Engineer: The target is a thioredoxin family protein from Treponema, and the binder is an antibody Fv facing a site made of helices and loops.

Target: MEIKSIKILGRDGCRNCSTMFQNTMDILAEKNIACDCQHVTDLQQIMAYGVMSLPGLVINDKVVSYGKILSKADIEKFIEVN

Starting design: VH: QVQLQESGPGLVKPSQTLSLTCSFSGFSLSTSDVAVGWIRQPSGKGLEWLAHILWNDDKNYNPSLKSRLTISKDTSKNQVSLKITSVTAADTAVYFCARTKELFYPADSWGQGTLVTVSS VL: DIQMTQSTSSLSASVGDRVTITCRASQSIGDDLNWYQQKPGKAVKLLIYWEDKLQSGVPSRFSGSGSGTDYTLTISSLQQEDFATYFCQQALSPPYTFGQGTKLEIK

This is the structural model for those sequences.
Amino acid sequence: MEIKSIKILGRDGCRNCSTMFQNTMDILAEKNIACDCQHVTDLQQIMAYGVMSLPGLVINDKVVSYGKILSKADIEKFIEVN
Amino acid sequence: QVQLQESGPGLVKPSQTLSLTCSFSGFSLSTSDVAVGWIRQPSGKGLEWLAHILWNDDKNYNPSLKSRLTISKDTSKNQVSLKITSVTAADTAVYFCARTKELFYPADSWGQGTLVTVSS
Amino acid sequence: DIQMTQSTSSLSASVGDRVTITCRASQSIGDDLNWYQQKPGKAVKLLIYWEDKLQSGVPSRFSGSGSGTDYTLTISSLQQEDFATYFCQQALSPPYTFGQGTKLEIK
């Protein structure tokens, strides 16, 4: 399945979320993947995904992880299997 | 001014159900950015998070206690309640309720706590 | 569950001292770390949230810092009203666990 969008869900000013976002951007560049990538901080938008804790990782509008600080390797695995 | 106050039975016998009520003012659980939770502190020990309930009625429970806990709210009365079934001496503690300032974030306002003793 | 450890249970200091209280997480929690102050008979007070953010109404002598799994609360010049018990708490994932507390006493 082609990856079209990735979202990092997390509060504004979250350092974990910023690191996960940058790691995701680096992976996309390394793999030559053209994909929309966003850090979503709006609480109403975050709640719409139904997550109960942060940070969250959303690939093609599907929540694949929440409430865990994901390493670059973790994110790469999610990208490779989706 | 945000204020929270706990009320409870003071003394409960083993195997009974402990019921606690948090009454609060200065905010409402009808808004989209708040939750109310319960934390307890056994004498001379640390704090233990028990549960919280969100404005949209979503709930989280401490997994180690989940089978014995029920949290509920009455938005019209500005109250949140906690029940703990099948109590033992290990449930003796000061019980606090607290508001989280944002949904997933710190408890910025606490009640003064209420002591509950489980004794035969 | 994420374990939070405050290795010092009691600390003695004098008014005017610089005091550091430490807290360690059993795994990385990033900046999802809060500090609370507890005095007997009083409501628990939030001091520092998200590792280093000062809660409104808290004196600027309080500050937080940390990285990875190791966090500190610093009181730059201790005042009489600061003698209390201090707890750290992780806010990354439920159960939102607390450290055991560090009691700050008059020397």

How do they meet?

Analyst: Every structure and outcome here is computed, not measured. HC and LC mark the antibody's heavy and light chains, each numbered sequentially. The HC covers a largely hydrophobic patch including target Leu43, Met47, Met52 and Leu54, while acidic LC residues pair with target Arg11 and Arg15.

Engineer: The first mutant has HC Asp33 to Gly, Asp58 to Lys, Phe104 to Tyr and Tyr105 to Gly. What happens?

Analyst: Originally, Asp33 grazes target Leu43, Asp58 lies against target Met52, Phe104 covers target Met52, Ser53 and Leu54, and Tyr105 meets target Arg11. The mutant ranks about the same, so the start remains the running best. Lys58 keeps the methionine contact, Tyr104 retains only the leucine, and Gly105 has no steady partner.

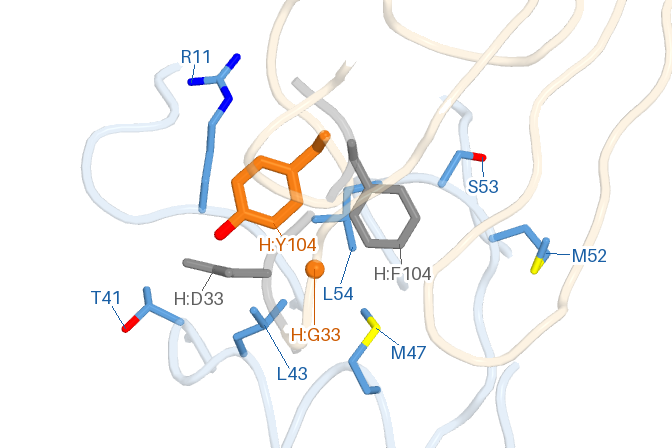
HC Phe104 to Tyr and Asp33 to Gly near target Leu43, Met52 and Leu54, with old side chains gray, new ones orange and target residues blue. The close-ups each come from a single predicted structure, whose polar contacts are dashed; the text follows the consensus of the predictions, so the two can differ.

Engineer: What about HC Ser32 to Gln and Tyr105 to Phe, with LC Asp32 to Gly and Ser93 to Asp?

Analyst: HC Ser32 hydrogen-bonds to target Gln44. HC Tyr105 touches target Arg11, which forms a salt bridge with LC Asp32, and LC Ser93 brushes target Gly67. This combination ranks worse and is dropped. Its placement is uncertain, though losing the salt bridge is one plausible cost.

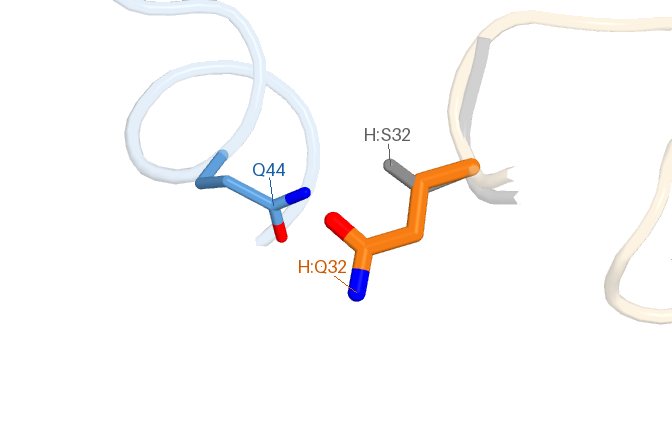
HC Ser32 to Gln beside target Gln44.

Engineer: And HC Leu54 to Phe and Leu103 to Met, with LC Tyr96 to Trp?

Analyst: HC Leu54 rests on target Met52, which LC Tyr96 only skims, and HC Leu103 contacts target Leu43 and Met47. The set is predicted to stabilize the complex and becomes the running best. HC Phe54 now meets target Met47, HC Met103 adds target Ile46 and Leu54, and LC Trp96 lies against target Ser53. Fuller packing may explain the gain, although HC Phe104 loses target Leu54 and no substitution is isolated.

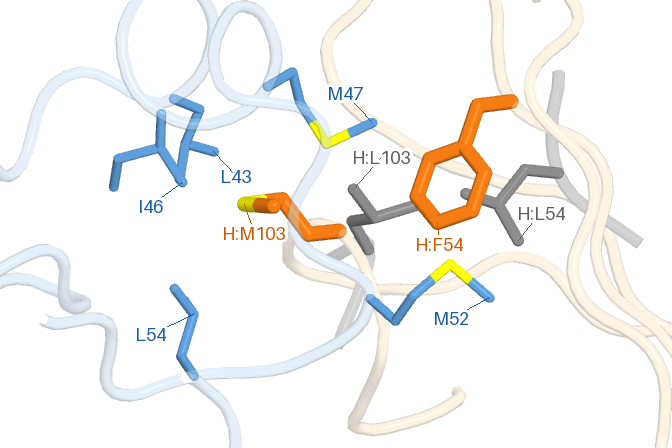
HC Leu103 to Met and Leu54 to Phe among target Leu43, Ile46, Met47 and Met52.

Engineer: How do HC Asn56 to Asp, HC Phe104 to Tyr and LC Ile29 to Leu fare?

Analyst: Asn56 lightly touches target Met47, Phe104 sits on target Met52 and Ser53, and Ile29 grazes target Asn16 and Ile69. The mutant ranks far worse than the running best. No reliable bound structure emerges, so contacts cannot explain why.

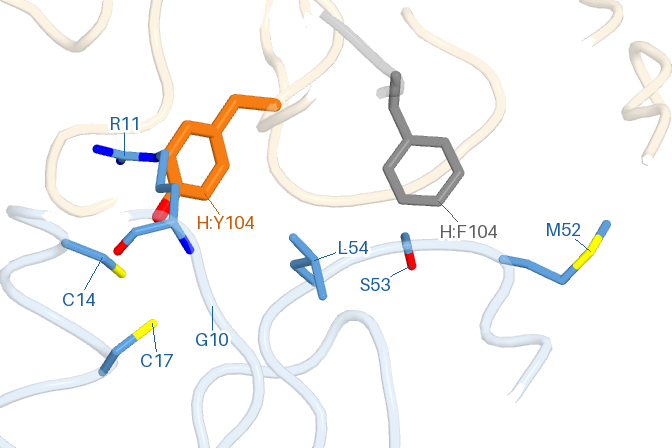
HC Phe104 to Tyr near target Met52, Ser53 and Leu54.

Engineer: What does HC Glu102 to Gln do alone?

Analyst: Glu102 leans on target Leu43. The ranking is essentially unchanged, and glutamate stays. Glutamine makes no consistent target contact, suggesting that neither the charge nor that packing matters much here.

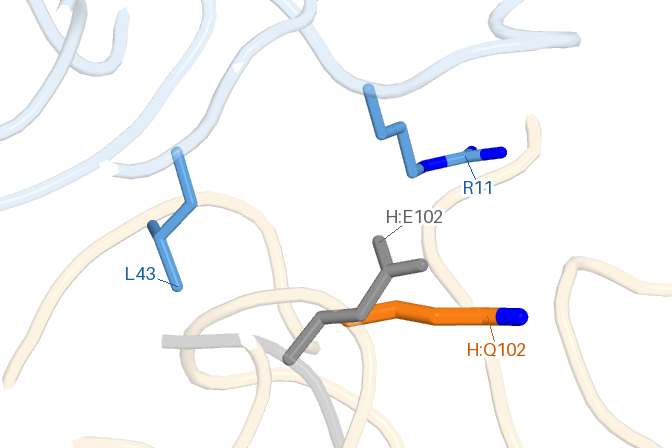
HC Glu102 to Gln with target Arg11 and Leu43.

Engineer: Take HC Asp33 to Asn, Lys59 to Val and Phe104 to Trp, plus LC Gly30 to Lys.

Analyst: In the running best, Asp33 contacts target Leu43, Lys59 skims target Met52, Phe104 covers target Met52 and Ser53, and Gly30 just reaches target Asn16 and Ile69. Together the substitutions are predicted to destabilize the complex greatly, leaving its geometry unresolved. Added bulk at HC 104 or LC 30 could be responsible.

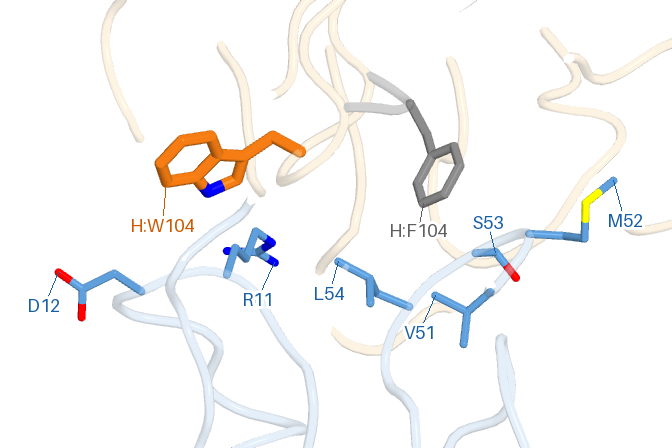
HC Phe104 to Trp near target Val51, Met52 and Ser53.

Engineer: What of HC Phe104 to Gln with LC Ile29 to Leu, Gly30 to Leu and Asp31 to Glu?

Analyst: Phe104 lies on target Met52 and Ser53, while Ile29 and Gly30 border target Asn16 and Ile69. Asp31 forms a salt bridge with target Arg11, and both rests against target Arg15 and hydrogen-bonds to its backbone. This ranks far worse, with no dependable placement. Glutamate keeps the charge, but its extra length may spoil that geometry, and the other substitutions could matter as much.

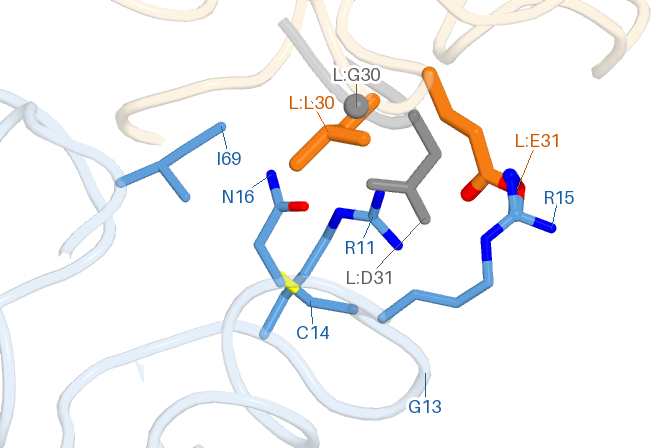
LC Asp31 to Glu and Gly30 to Leu with target Arg11, Arg15, Asn16 and Ile69.

Engineer: And LC Gly30 to Gln by itself?

Analyst: Gly30 has only glancing contact with target Asn16 and Ile69. Replacing it is predicted to destabilize the complex severely, and the new contacts are uncertain. Glycine needs little room and adopts backbone angles that other residues resist, so it may preserve the fit of this loop, CDR-L1. That could also contribute to the earlier losses involving lysine and leucine here.

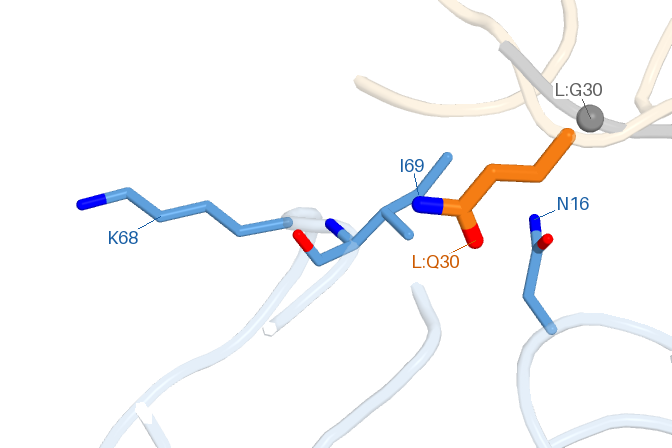
LC Gly30 to Gln beside target Asn16, Lys68 and Ile69.

Engineer: How about HC Lys59 to Val with LC Gly30 to His and Asp32 to Trp?

Analyst: Lys59 brushes target Met52, Gly30 borders target Asn16 and Ile69, and Asp32 pairs with target Arg11. The result ranks far worse and cannot be placed reliably. Losing both the glycine and a salt bridge is a likely explanation.

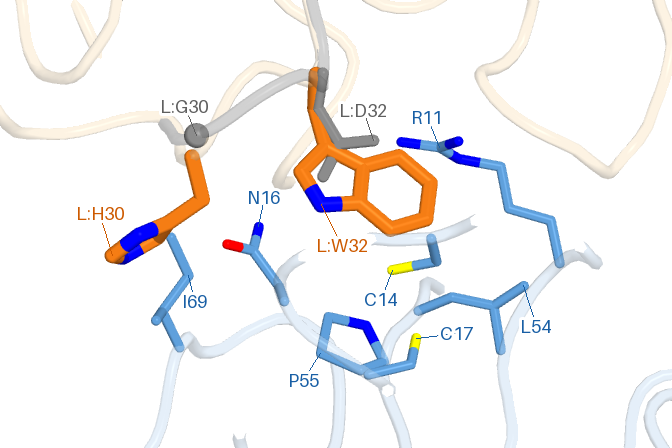
LC Asp32 to Trp and Gly30 to His near target Arg11, Asn16 and Ile69.

Engineer: Consider HC Phe54 to Val with LC Ile29 to Leu, Asp31 to Tyr and Ser93 to Asn.

Analyst: Phe54 contacts target Met47, and Asp31 engages target Arg11 and Arg15. Ile29 skims target Asn16 and Ile69, as Ser93 does target Gly67. This mutant also ranks far worse, without a trustworthy structure. Tyrosine cannot replace the aspartate's charge, although Leu29, shared with other poorly ranked mutants, is another suspect.

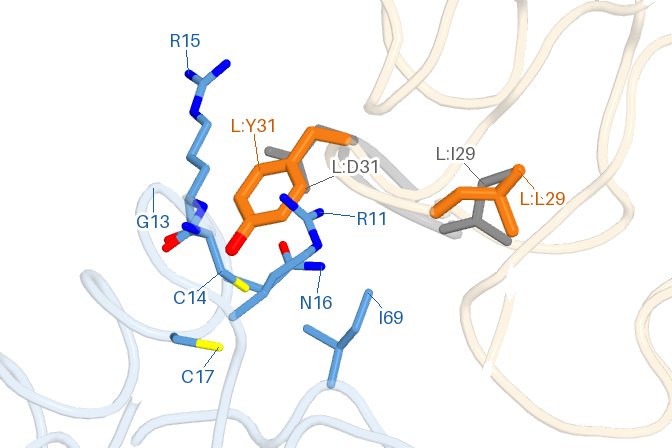
LC Asp31 to Tyr and Ile29 to Leu with target Arg11, Arg15, Asn16 and Ile69.

Engineer: What follows from HC Met103 to Leu alone?

Analyst: Met103 spans target Leu43, Ile46, Met47 and Leu54. Restoring leucine ranks better and is carried forward. Leu103 keeps only target Leu43, but HC Phe104 regains target Leu54. The shorter side chain may leave its aromatic neighbor room to settle, and the earlier gain probably came despite the methionine.

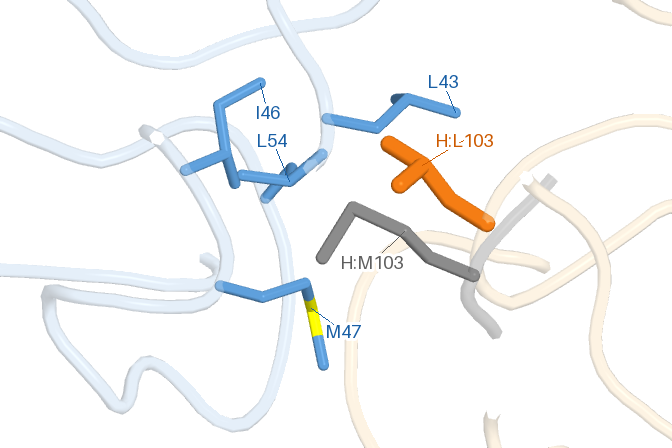
HC Met103 to Leu among target Leu43, Ile46, Met47 and Leu54.

Engineer: What about HC Asp33 to Gly, Phe54 to Leu, Glu102 to Gln and Phe104 to Tyr?

Analyst: Asp33 and Glu102 lie against target Leu43, Phe54 against target Met47, and Phe104 against target Met52, Ser53 and Leu54. The combination is predicted to stabilize the complex greatly and becomes the running best.

Tyr104 nestles against target Ile46, Met47, Val51, Ser53 and Leu54, hydrogen-bonding to the valine's backbone. Gln102 contacts target Leu43, Gly33 grazes target Met47, and HC Leu54 has no steady partner. LC Pro94 and Trp96 pick up target Met52, while HC Leu103 releases target Leu43 and LC Asp31 releases target Arg15.

A ring that packs while satisfying a backbone polar group plausibly helps. However, Tyr104 also appears in an unchanged mutant and a far worse one, so any benefit seems to depend on its surroundings.

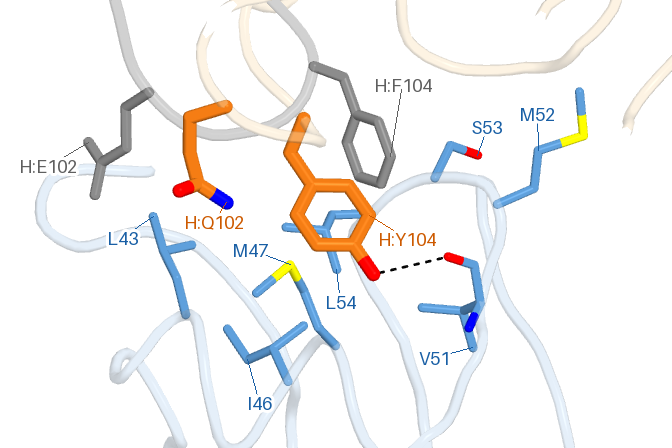
HC Phe104 to Tyr and Glu102 to Gln with target Leu43, Ile46, Met47, Val51 and Leu54.

Engineer: And LC Ser28 to Leu, Gly30 to Ser and Asp31 to Ile?

Analyst: Ser28 skims target Ile69, Gly30 borders target Asn16 and Ile69, and Asp31 still pairs with target Arg11. The mutant ranks far worse, and its binding geometry is unclear. The missing charge may hurt, and even serine may be a poor stand-in for glycine.

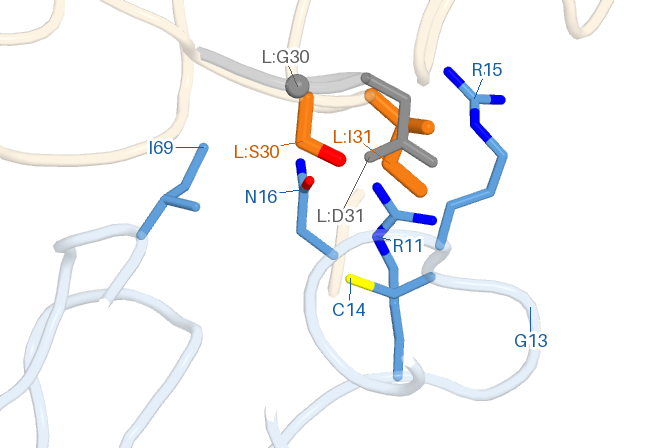
LC Asp31 to Ile and Gly30 to Ser near target Arg11, Asn16 and Ile69.

Engineer: What does LC Glu51 to Trp do?

Analyst: Glu51 forms a salt bridge with target Arg15. This substitution alone is predicted to destabilize the complex sharply. Tryptophan lies against the arginine and LC Asp31 regains its contacts there, while LC Pro94 loses target Ser53. The added contacts apparently cannot make up for the charge pair.

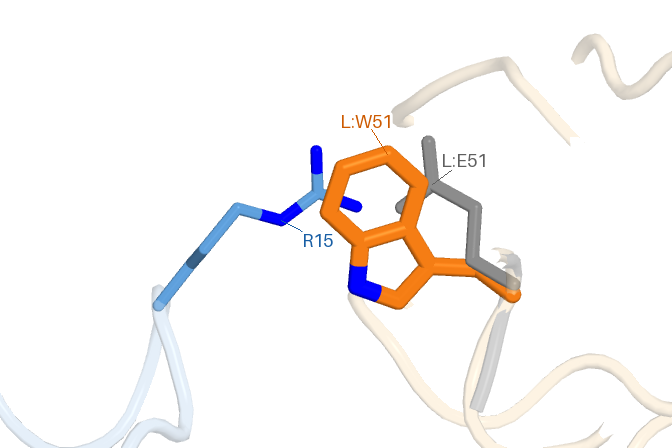
LC Glu51 to Trp beside target Arg15.

Engineer: How about HC Tyr104 to Lys with LC Ile29 to Thr, Glu51 to Asp and Leu92 to Phe?

Analyst: Tyr104 occupies the patch around target Val51, Ile29 brushes target Asn16 and Ile69, and Glu51 pairs with target Arg15. Leu92 touches target Gly67 and Ile69, and its backbone hydrogen-bonds to target Ser53. This set ranks far worse and is dropped. No dependable structure shows why, but a charge in the hydrophobic patch is probably costly.

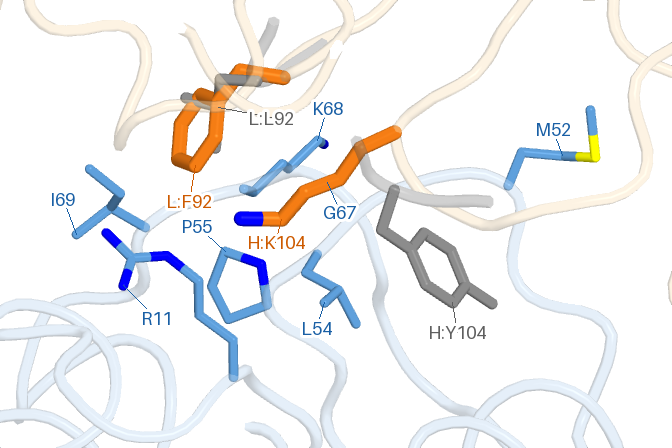
HC Tyr104 to Lys and LC Leu92 to Phe with target Met52, Leu54, Gly67 and Ile69.

Engineer: Which design ranks best overall?

Analyst: The one differing from the start by HC Asp33 to Gly, Glu102 to Gln and Phe104 to Tyr, plus LC Tyr96 to Trp. It ranks far better than the start, with a confidently predicted interface.

Final design: VH: QVQLQESGPGLVKPSQTLSLTCSFSGFSLSTSGVAVGWIRQPSGKGLEWLAHILWNDDKNYNPSLKSRLTISKDTSKNQVSLKITSVTAADTAVYFCARTKQLYYPADSWGQGTLVTVSS VL: DIQMTQSTSSLSASVGDRVTITCRASQSIGDDLNWYQQKPGKAVKLLIYWEDKLQSGVPSRFSGSGSGTDYTLTISSLQQEDFATYFCQQALSPPWTFGQGTKLEIK

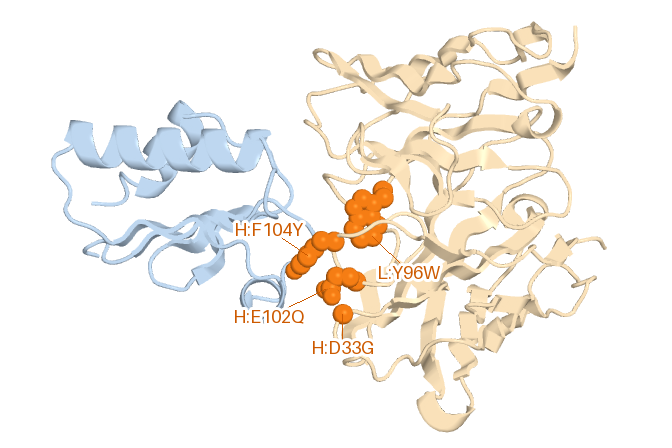
The whole final complex, with the target pale blue, the binder pale orange and side chains that differ from the start as orange spheres.

Engineer: So what does this target want from a binder?

Analyst: The predictions favor hydrophobic packing alongside charge pairing. HC Tyr104, with its accompanying substitutions, offers a ring to the hydrophobic patch and a hydrogen bond to the backbone of target Val51. Beside it, HC 103 favors leucine over methionine. LC Pro94 and Trp96 cover target Met52, and LC Leu92 meets target Ile69, though their separate contributions are untested.

For the target's arginines, the predictions favor acids: LC Asp31 and Asp32 for Arg11, and LC Glu51 for Arg15. LC 30 is best left as glycine. The clearest things to avoid are bulk there and trading the LC Glu51 salt bridge for aromatic packing. Combined substitutions also caution against replacing LC Ile29 or those aspartates, and against lysine, glutamine or tryptophan at HC 104.